Substitutions in a minibinder against an Alloscardovia omnicolens transposase family protein

Target sequence: MFRSLNRKNRSHKHEKITKKLLSVNDCHVDEIELDEENYQVHIHIKPLKRVRHRCSICGKKCTVYDHRPEVSTWRHLDFCGFQTFLHAALCRIECSEHGVKTEAVPWASYGSRFTNLFESSVTFFVVRMNKVDVARVMNVNWRTVDSIIKRRKRYVGTR

Starting binder sequence: MNFRPLIIALNYASGQTPVKNEEELKEILEKAEEKFKKMSDEELKKEMEKFRKKFLKDLEEEQ

This is the structural model for those sequences.
């Protein structure tokens, strides 16, 4: 069963949750839906205007190509026993160097279905245990762990 | 291996004061892992229930 927690005044309703739960800058929370039956939290979020319409590869500001009809979804860190999912309606942009791409978001890397903090937790555990055990702790399959590690290696060298 | 303390540590870390960056997250996870691996399964269940109660109370206060 779904309960919407923001049917009333949005502007003040999410301040505490945003600060505690997301740890994500440069965003607004539009709505939080709690699915108590399945132990899931669904957070409808959007990037702040100043960070929108940037190439997810190079970060340059680009013109809007179109608006995607379906929301994009990322798994975030589990919170208080709940699986947490972020949902955002994004556009595609036209990058002169990289072509038409979905715009960048501040909480995740291009091509990932997981937030940067989720992926950071995976990298924390993989130096302590094997991938099968990490998958068990993070509640994903081991191929997902492997995929995350490969993606993180490609982007870690300059940081 | 008993993975419950690690699962609890992850849930604890995510519920802390806003985690500013990946380095801070890893520091919190390290401390939480040490704390929770010393606890029995029953103590760990109680900790998770405390986290849930706090979360639900915070949601009610925002209504």
């Amino acid at each position: 069963m779904f309960r919407s927690l923001n049917r009333k005044n949005r502007s003040h309703k999410h301040e505490k949750i945003t600060k505690k739960l997301l740890s994500v800058n440069d965003c607004h929370v539009d709505e939080i839906e709690l699915d108590e039956e399945n132990y899931q939290v669904h957070i409808h979020i959007k990037p702040l205007k100043r960070v929108r319409h940037r190439c997810s590869i190079c970060g340059k500001k680009c013109t809007v190509y179109d608006h995607r009809p379906e929301v994009s979804t990322w798994r975030h860190l589990d919170f208080c026993g709940f699986q947490t999912f972020l949902h955002a309606a994004l556009c595609r942009i036209e990058c002169s160097e990289h072509g038409v791409k979905t715009e960048a978001v501040p909480w995740a890397s291009y091509g990932s279905r997981f937030t940067n903090l989720f992926e950071s937790s995976v990298t924390f555990f993989v130096v302590r245990m094997n991938k099968v055990d990490v998958a068990r702790v993070m509640n994903v399959n081991w191929r997902t762990v492997d995929s995350i590690i490969k993606r993180r290696k490609r982007y870690v060298g300059t940081r | 291996m008993n993975f419950r303390p690690l699962i609890i540590a992850l849930n604890y870390a995510s519920g802390q004061t806003p985690v500013k960056n990946e380095e801070e997250l890893k520091e919190i996870l390290e401390k939480a892992e040490e704390k929770f691996k010393k606890m029995s399964d029953e103590e760990l269940k109680k900790e998770m229930e405390k986290f849930r109660k706090k979360f639900l109370k915070d949601l009610e206060e925002e209504q």

The site combined target helices bearing Leu117, Phe124, Phe125 and Val137 with a loop running from Leu77 to Phe82. The 63-residue binder laid its first helix across target Val137 and that loop, its second along target Leu117 and Phe124, and its third against target Phe79, Phe82 and Ile17. All structures and binding outcomes came from evaluating computed models, and none was measured.

1. Isoleucine 7 to methionine, leucine 10 to methionine and phenylalanine 55 to leucine together were predicted to make binding much weaker. In the parent sequence, the best design at that point, these residues had touched target Val137, Met138 and a hydrophobic patch around Phe79 and Phe82, respectively. The variant could not be placed reliably, and no single substitution could be blamed.

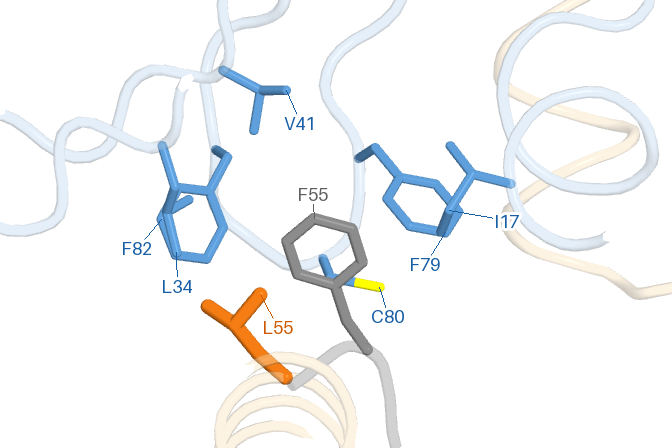
Phenylalanine 55 to leucine is shown with the old side chain gray, the new one orange and target residues, including Val41, Phe79 and Phe82, blue. Throughout, dashed lines are the polar contacts of just the one model drawn; some don't hold up in repeat predictions, and the text doesn't count them.

2. In silico, the affinity of the leucine 25 to lysine variant fell far below that of the parent sequence. This second-helix leucine had rested against target Leu77 and Leu117, and no dependable binding mode emerged with lysine. Burying a charge between those hydrophobic residues was probably costly.

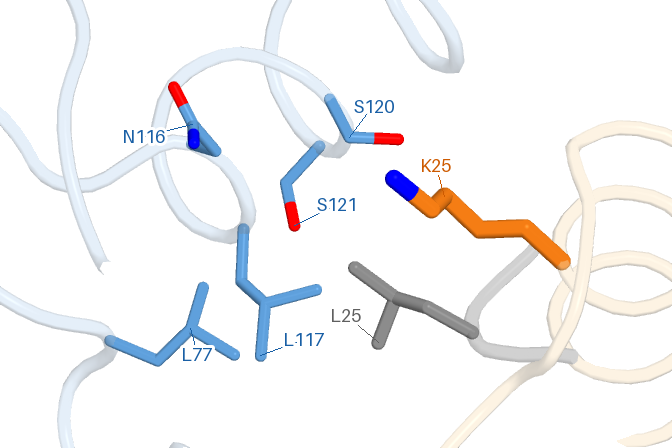
Leucine 25 to lysine is shown near target Leu77, Leu117 and Ser121.

3. When introduced into this binder, isoleucine 7 to alanine improved predicted binding and was carried forward. Alanine kept the contact with target Val137 and added Met129. Binder Leu10 gained target Phe125, and binder Asn11 gained a hydrogen bond to target Asp78 and packing against Val137, although binder Leu6 lost its contacts. The smaller side chain may have let the first helix settle more favorably.

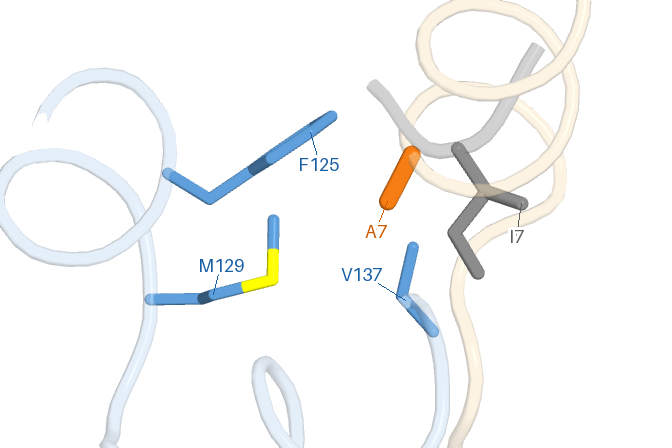
Isoleucine 7 to alanine is shown beside target Phe125, Met129 and Val137.

4. Leucine 44 to isoleucine was predicted to weaken binding. Neither residue made a lasting target contact from this third-helix position, but binder Asn11 lost target Val137, and binder Leu25 exchanged target Leu77 for Ser120. Isoleucine branches close to the backbone and may have disturbed the binder's own packing.

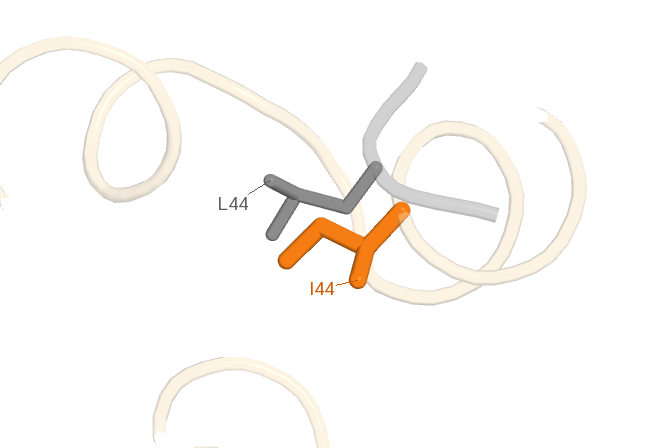
Leucine 44 to isoleucine is shown with no target residue close enough to draw.

5. With alanine 7 to leucine, methionine 48 to lysine and glutamine 63 to serine, computed affinity declined sharply. Binder Leu7 kept target Val137 but lost Met129, and binder Asn11 lost target Asp78 and Val137. Binder positions 48 and 63 made at most glancing contacts before or after. Renewed bulk at position 7 was a plausible cause, though it was not tested alone.

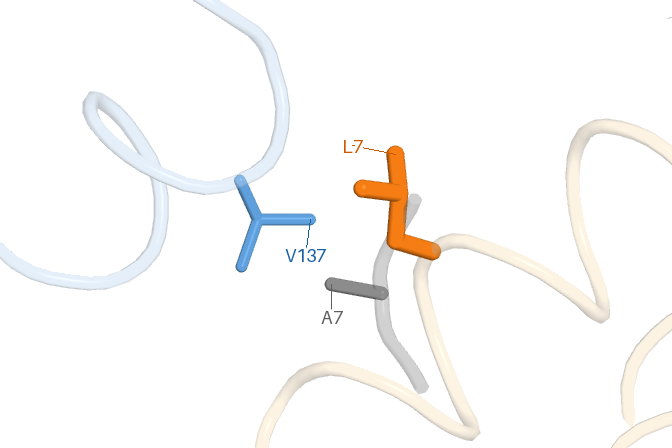
Alanine 7 to leucine is shown against target Val137.

6. Introducing proline 5 to glutamate severely impaired modelled binding. Neither first-helix residue engaged the target steadily, so direct contacts did not explain the result. Binder Ala7, Asn11 and Leu25 lost target Met129, Val137 and Leu77, respectively, suggesting that proline had helped position the helices.

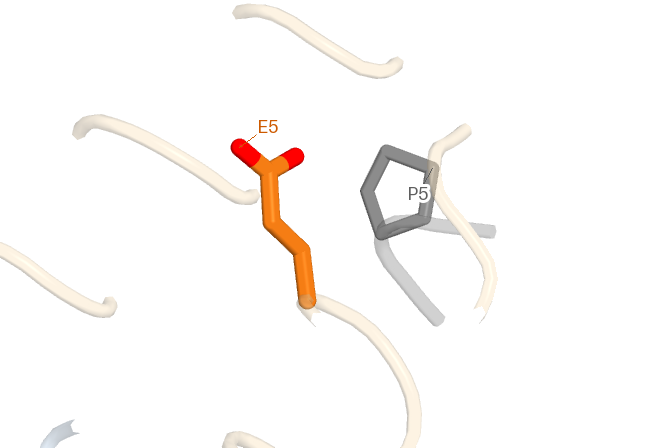
Proline 5 to glutamate is shown with no target residue nearby.

7. Leucine 56 to glutamate was predicted to leave binding about the same, and the parent sequence was retained. This third-helix position lost its packing against target Phe82, and binder Glu61 lost a salt bridge to target Lys16. Both contacts therefore seemed dispensable.

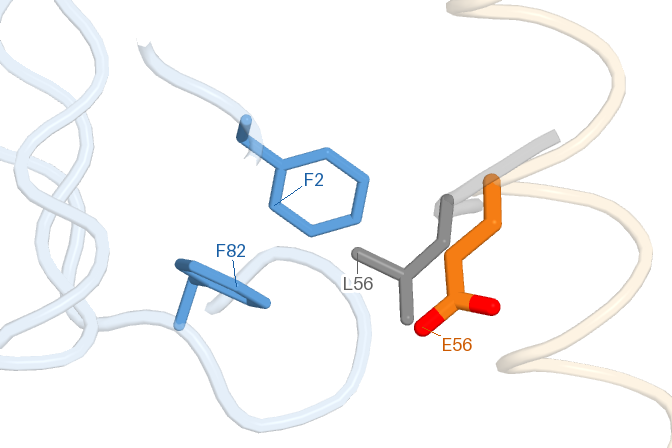
Leucine 56 to glutamate is shown near target Phe2 and Phe82.

8. Serine 14 to alanine, arginine 52 to lysine and glutamate 62 to methionine together improved affinity in silico, and this variant became the parent sequence. Binder positions 14 and 52 only grazed the target before and after. Binder Glu62 had touched target Lys13, His14 and Ile17, whereas Met62 kept just Ile17. Methionine may have suited that hydrophobic neighbor, and alanine may have stabilized the first helix, but the contributions were not separated.

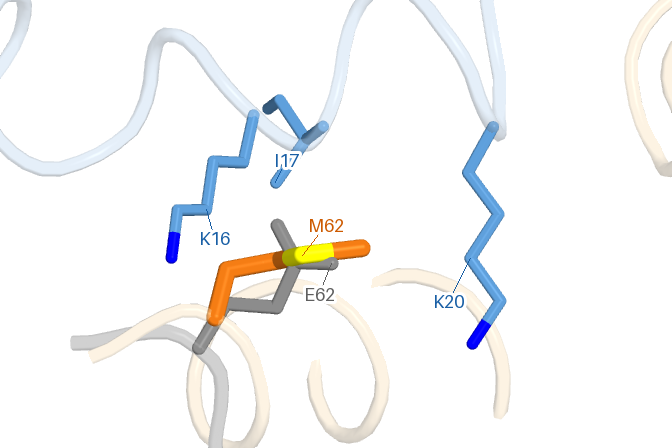
Glutamate 62 to methionine is shown beside target Lys16, Ile17 and Lys20.

9. In this binder, leucine 10 to aspartate greatly impaired predicted binding. Leucine had extended from the first helix onto target Phe125, and the variant had no reliable bound arrangement. A short, charged side chain was probably a poor replacement against an aromatic ring.

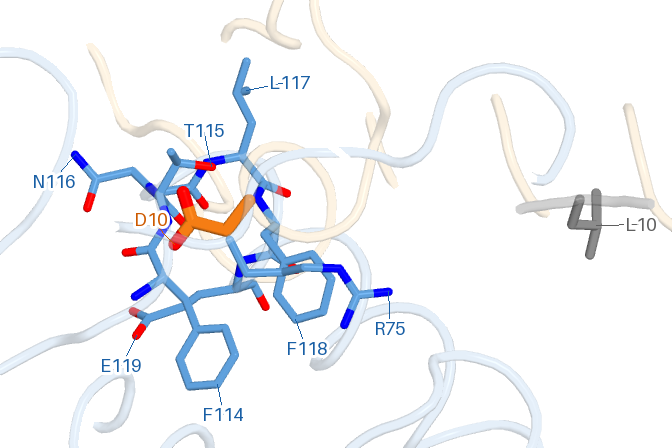
Leucine 10 to aspartate is overlaid on the parent pose, with target residues including Arg75, Leu117 and Phe118.

10. Glutamate 22 to proline was predicted to make binding much weaker. From the second helix, glutamate had contacted target Asn116 and Ser120 and formed a salt bridge with Arg152. Proline only brushed Ser120, and binder Asn11 lost its hydrogen bond to target Asp78. Both the missing charge pair and proline's backbone constraint could have contributed.

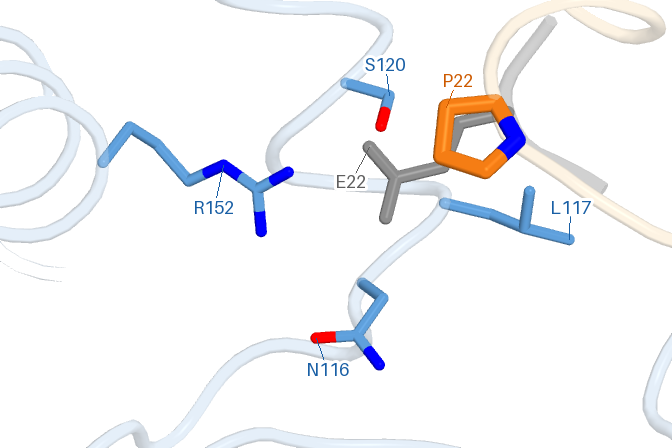
Glutamate 22 to proline is shown with target Asn116, Ser120 and Arg152.

11. The computed affinity of the lysine 20 to leucine variant dropped steeply relative to the parent sequence. This loop lysine had only skimmed target Asn25, yet the variant could not be positioned with confidence. So slight a contact did not explain the loss; the loop may have needed a polar residue there.

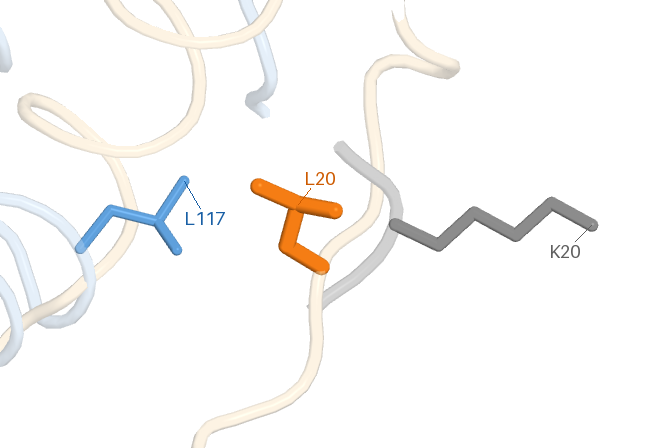
Lysine 20 to leucine is overlaid on the parent pose near target Leu117.

12. Introduced together, valine 19 to serine, glutamate 33 to lysine and lysine 52 to serine severely impaired modelled binding, leaving no trustworthy pose. Binder Val19 had packed against target Leu117 and made a backbone hydrogen bond to Ser23. Binder Glu33 had formed a salt bridge with target Arg128, while binder Lys52 scarcely reached target Cys80. Lost hydrophobic packing and charge repulsion were both plausible causes, but neither was isolated.

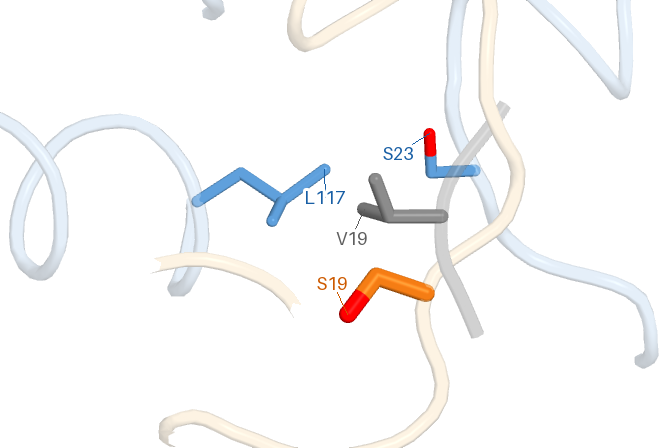
Valine 19 to serine is shown beside target Ser23 and Leu117.

13. Glutamine 16 to serine was predicted to strengthen binding and was carried forward. Glutamine, late in the first helix, had no persistent target contact, and serine only lightly touched target Cys80. A smaller residue may have fitted better beside the target loop, although the contacts offered little explanation.

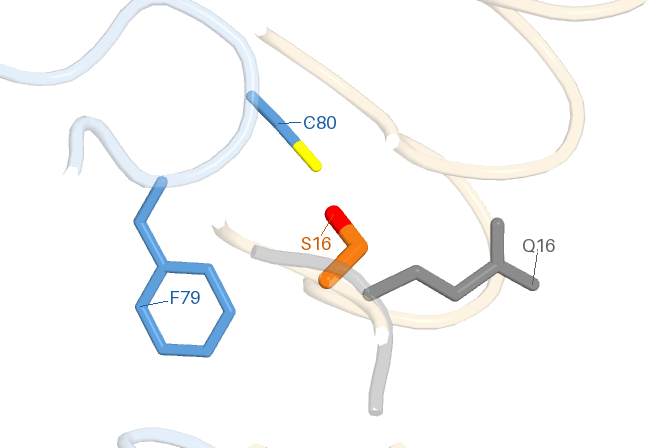
Glutamine 16 to serine is shown near target Phe79 and Cys80.

14. In silico, the phenylalanine 3 to leucine variant's affinity was on par with the parent sequence, which was kept. Phenylalanine had leaned on target Met129, whereas leucine found no steady partner. That contact at the start of the first helix apparently contributed little.

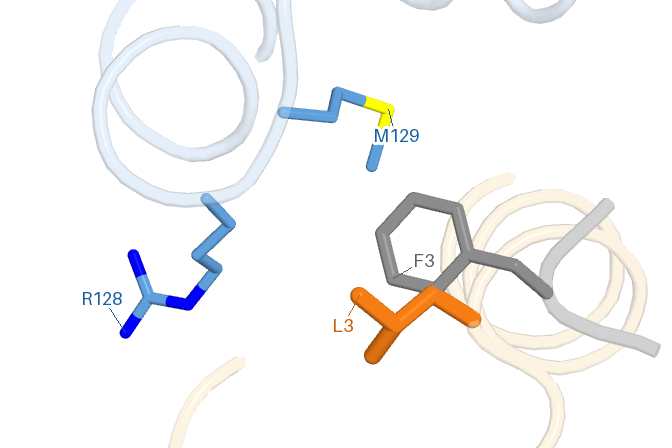
Phenylalanine 3 to leucine is shown with target Arg128 and Met129.

15. Asparagine 11 to glutamine had essentially no effect on predicted binding and was not adopted. Asparagine had hydrogen-bonded to target Asp78 and touched Val137. The longer glutamine instead packed against target Phe125, Val137 and Met138 and hydrogen-bonded to the Val137 backbone, apparently an even trade.

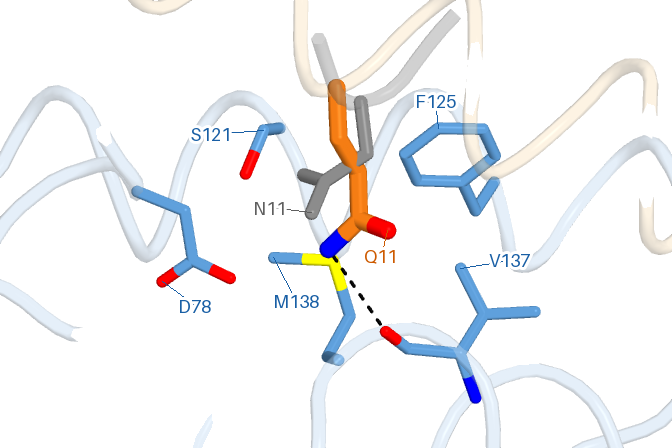
Asparagine 11 to glutamine is shown among target Asp78, Phe125, Val137 and Met138.

16. Arginine 4 to glutamine, tyrosine 12 to serine and aspartate 58 to valine together were predicted to weaken binding. Binder Gln4 removed a positive charge near target Arg136, and binder Val58 reached target Ile17, Leu21 and Phe79, where aspartate had made no steady contact. However, binder Ser12 lost the tyrosine's packing against target Cys80 and Gly81. That loss may have outweighed the apparent gains, though none of the three was tested alone.

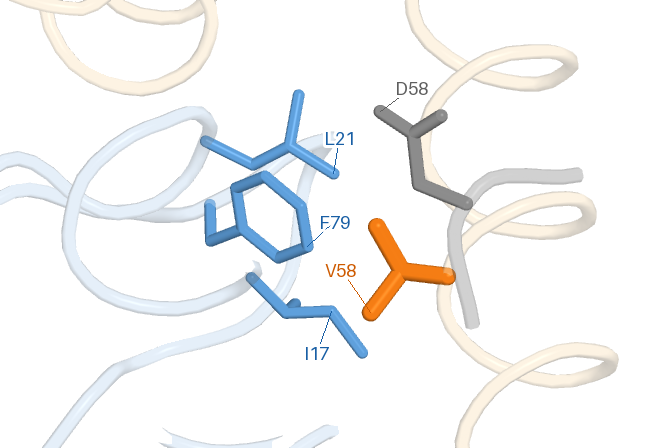
Aspartate 58 to valine is shown beside target Ile17, Leu21 and Phe79.

The best design was variant 13, predicted to bind far better than the start. It carried isoleucine 7 to alanine, serine 14 to alanine, glutamine 16 to serine, arginine 52 to lysine and glutamate 62 to methionine.

Final binder sequence: MNFRPLAIALNYAAGSTPVKNEEELKEILEKAEEKFKKMSDEELKKEMEKFKKKFLKDLEEMQ

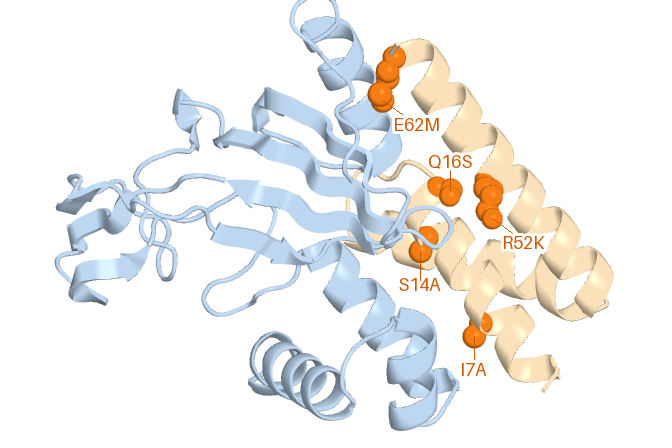
The final complex is shown with the target pale blue, the binder pale orange and side chains that differ from the start as orange spheres.

The predictions favored small residues at binder positions 7 and 16, near target Met129 and Val137 and near Cys80, respectively. The confidently modelled final interface also placed hydrophobic binder residues against hydrophobic target partners: Leu10 on Phe125, Val19 and Leu25 on Leu117, Leu29 on Phe124, Phe55 on Phe79 and Phe82, and Met62 on Ile17 and Ile32. Binder Tyr12 covered target Cys80 and Gly81, while acidic binder Glu22 and Glu33 paired with target Arg152 and Arg128. Support for binder positions 12, 19, 33, 55 and 62 came only from combined substitutions, and position 29 was never varied. Either amide side chain served at binder position 11, and positions 3 and 56 tolerated the substitutions tried. The predictions argued against charge at binder positions 10 and 25, proline at 22 and probably bulk at 7. They also favored keeping binder Pro5, Lys20 and Leu44, despite how little those residues touched the target.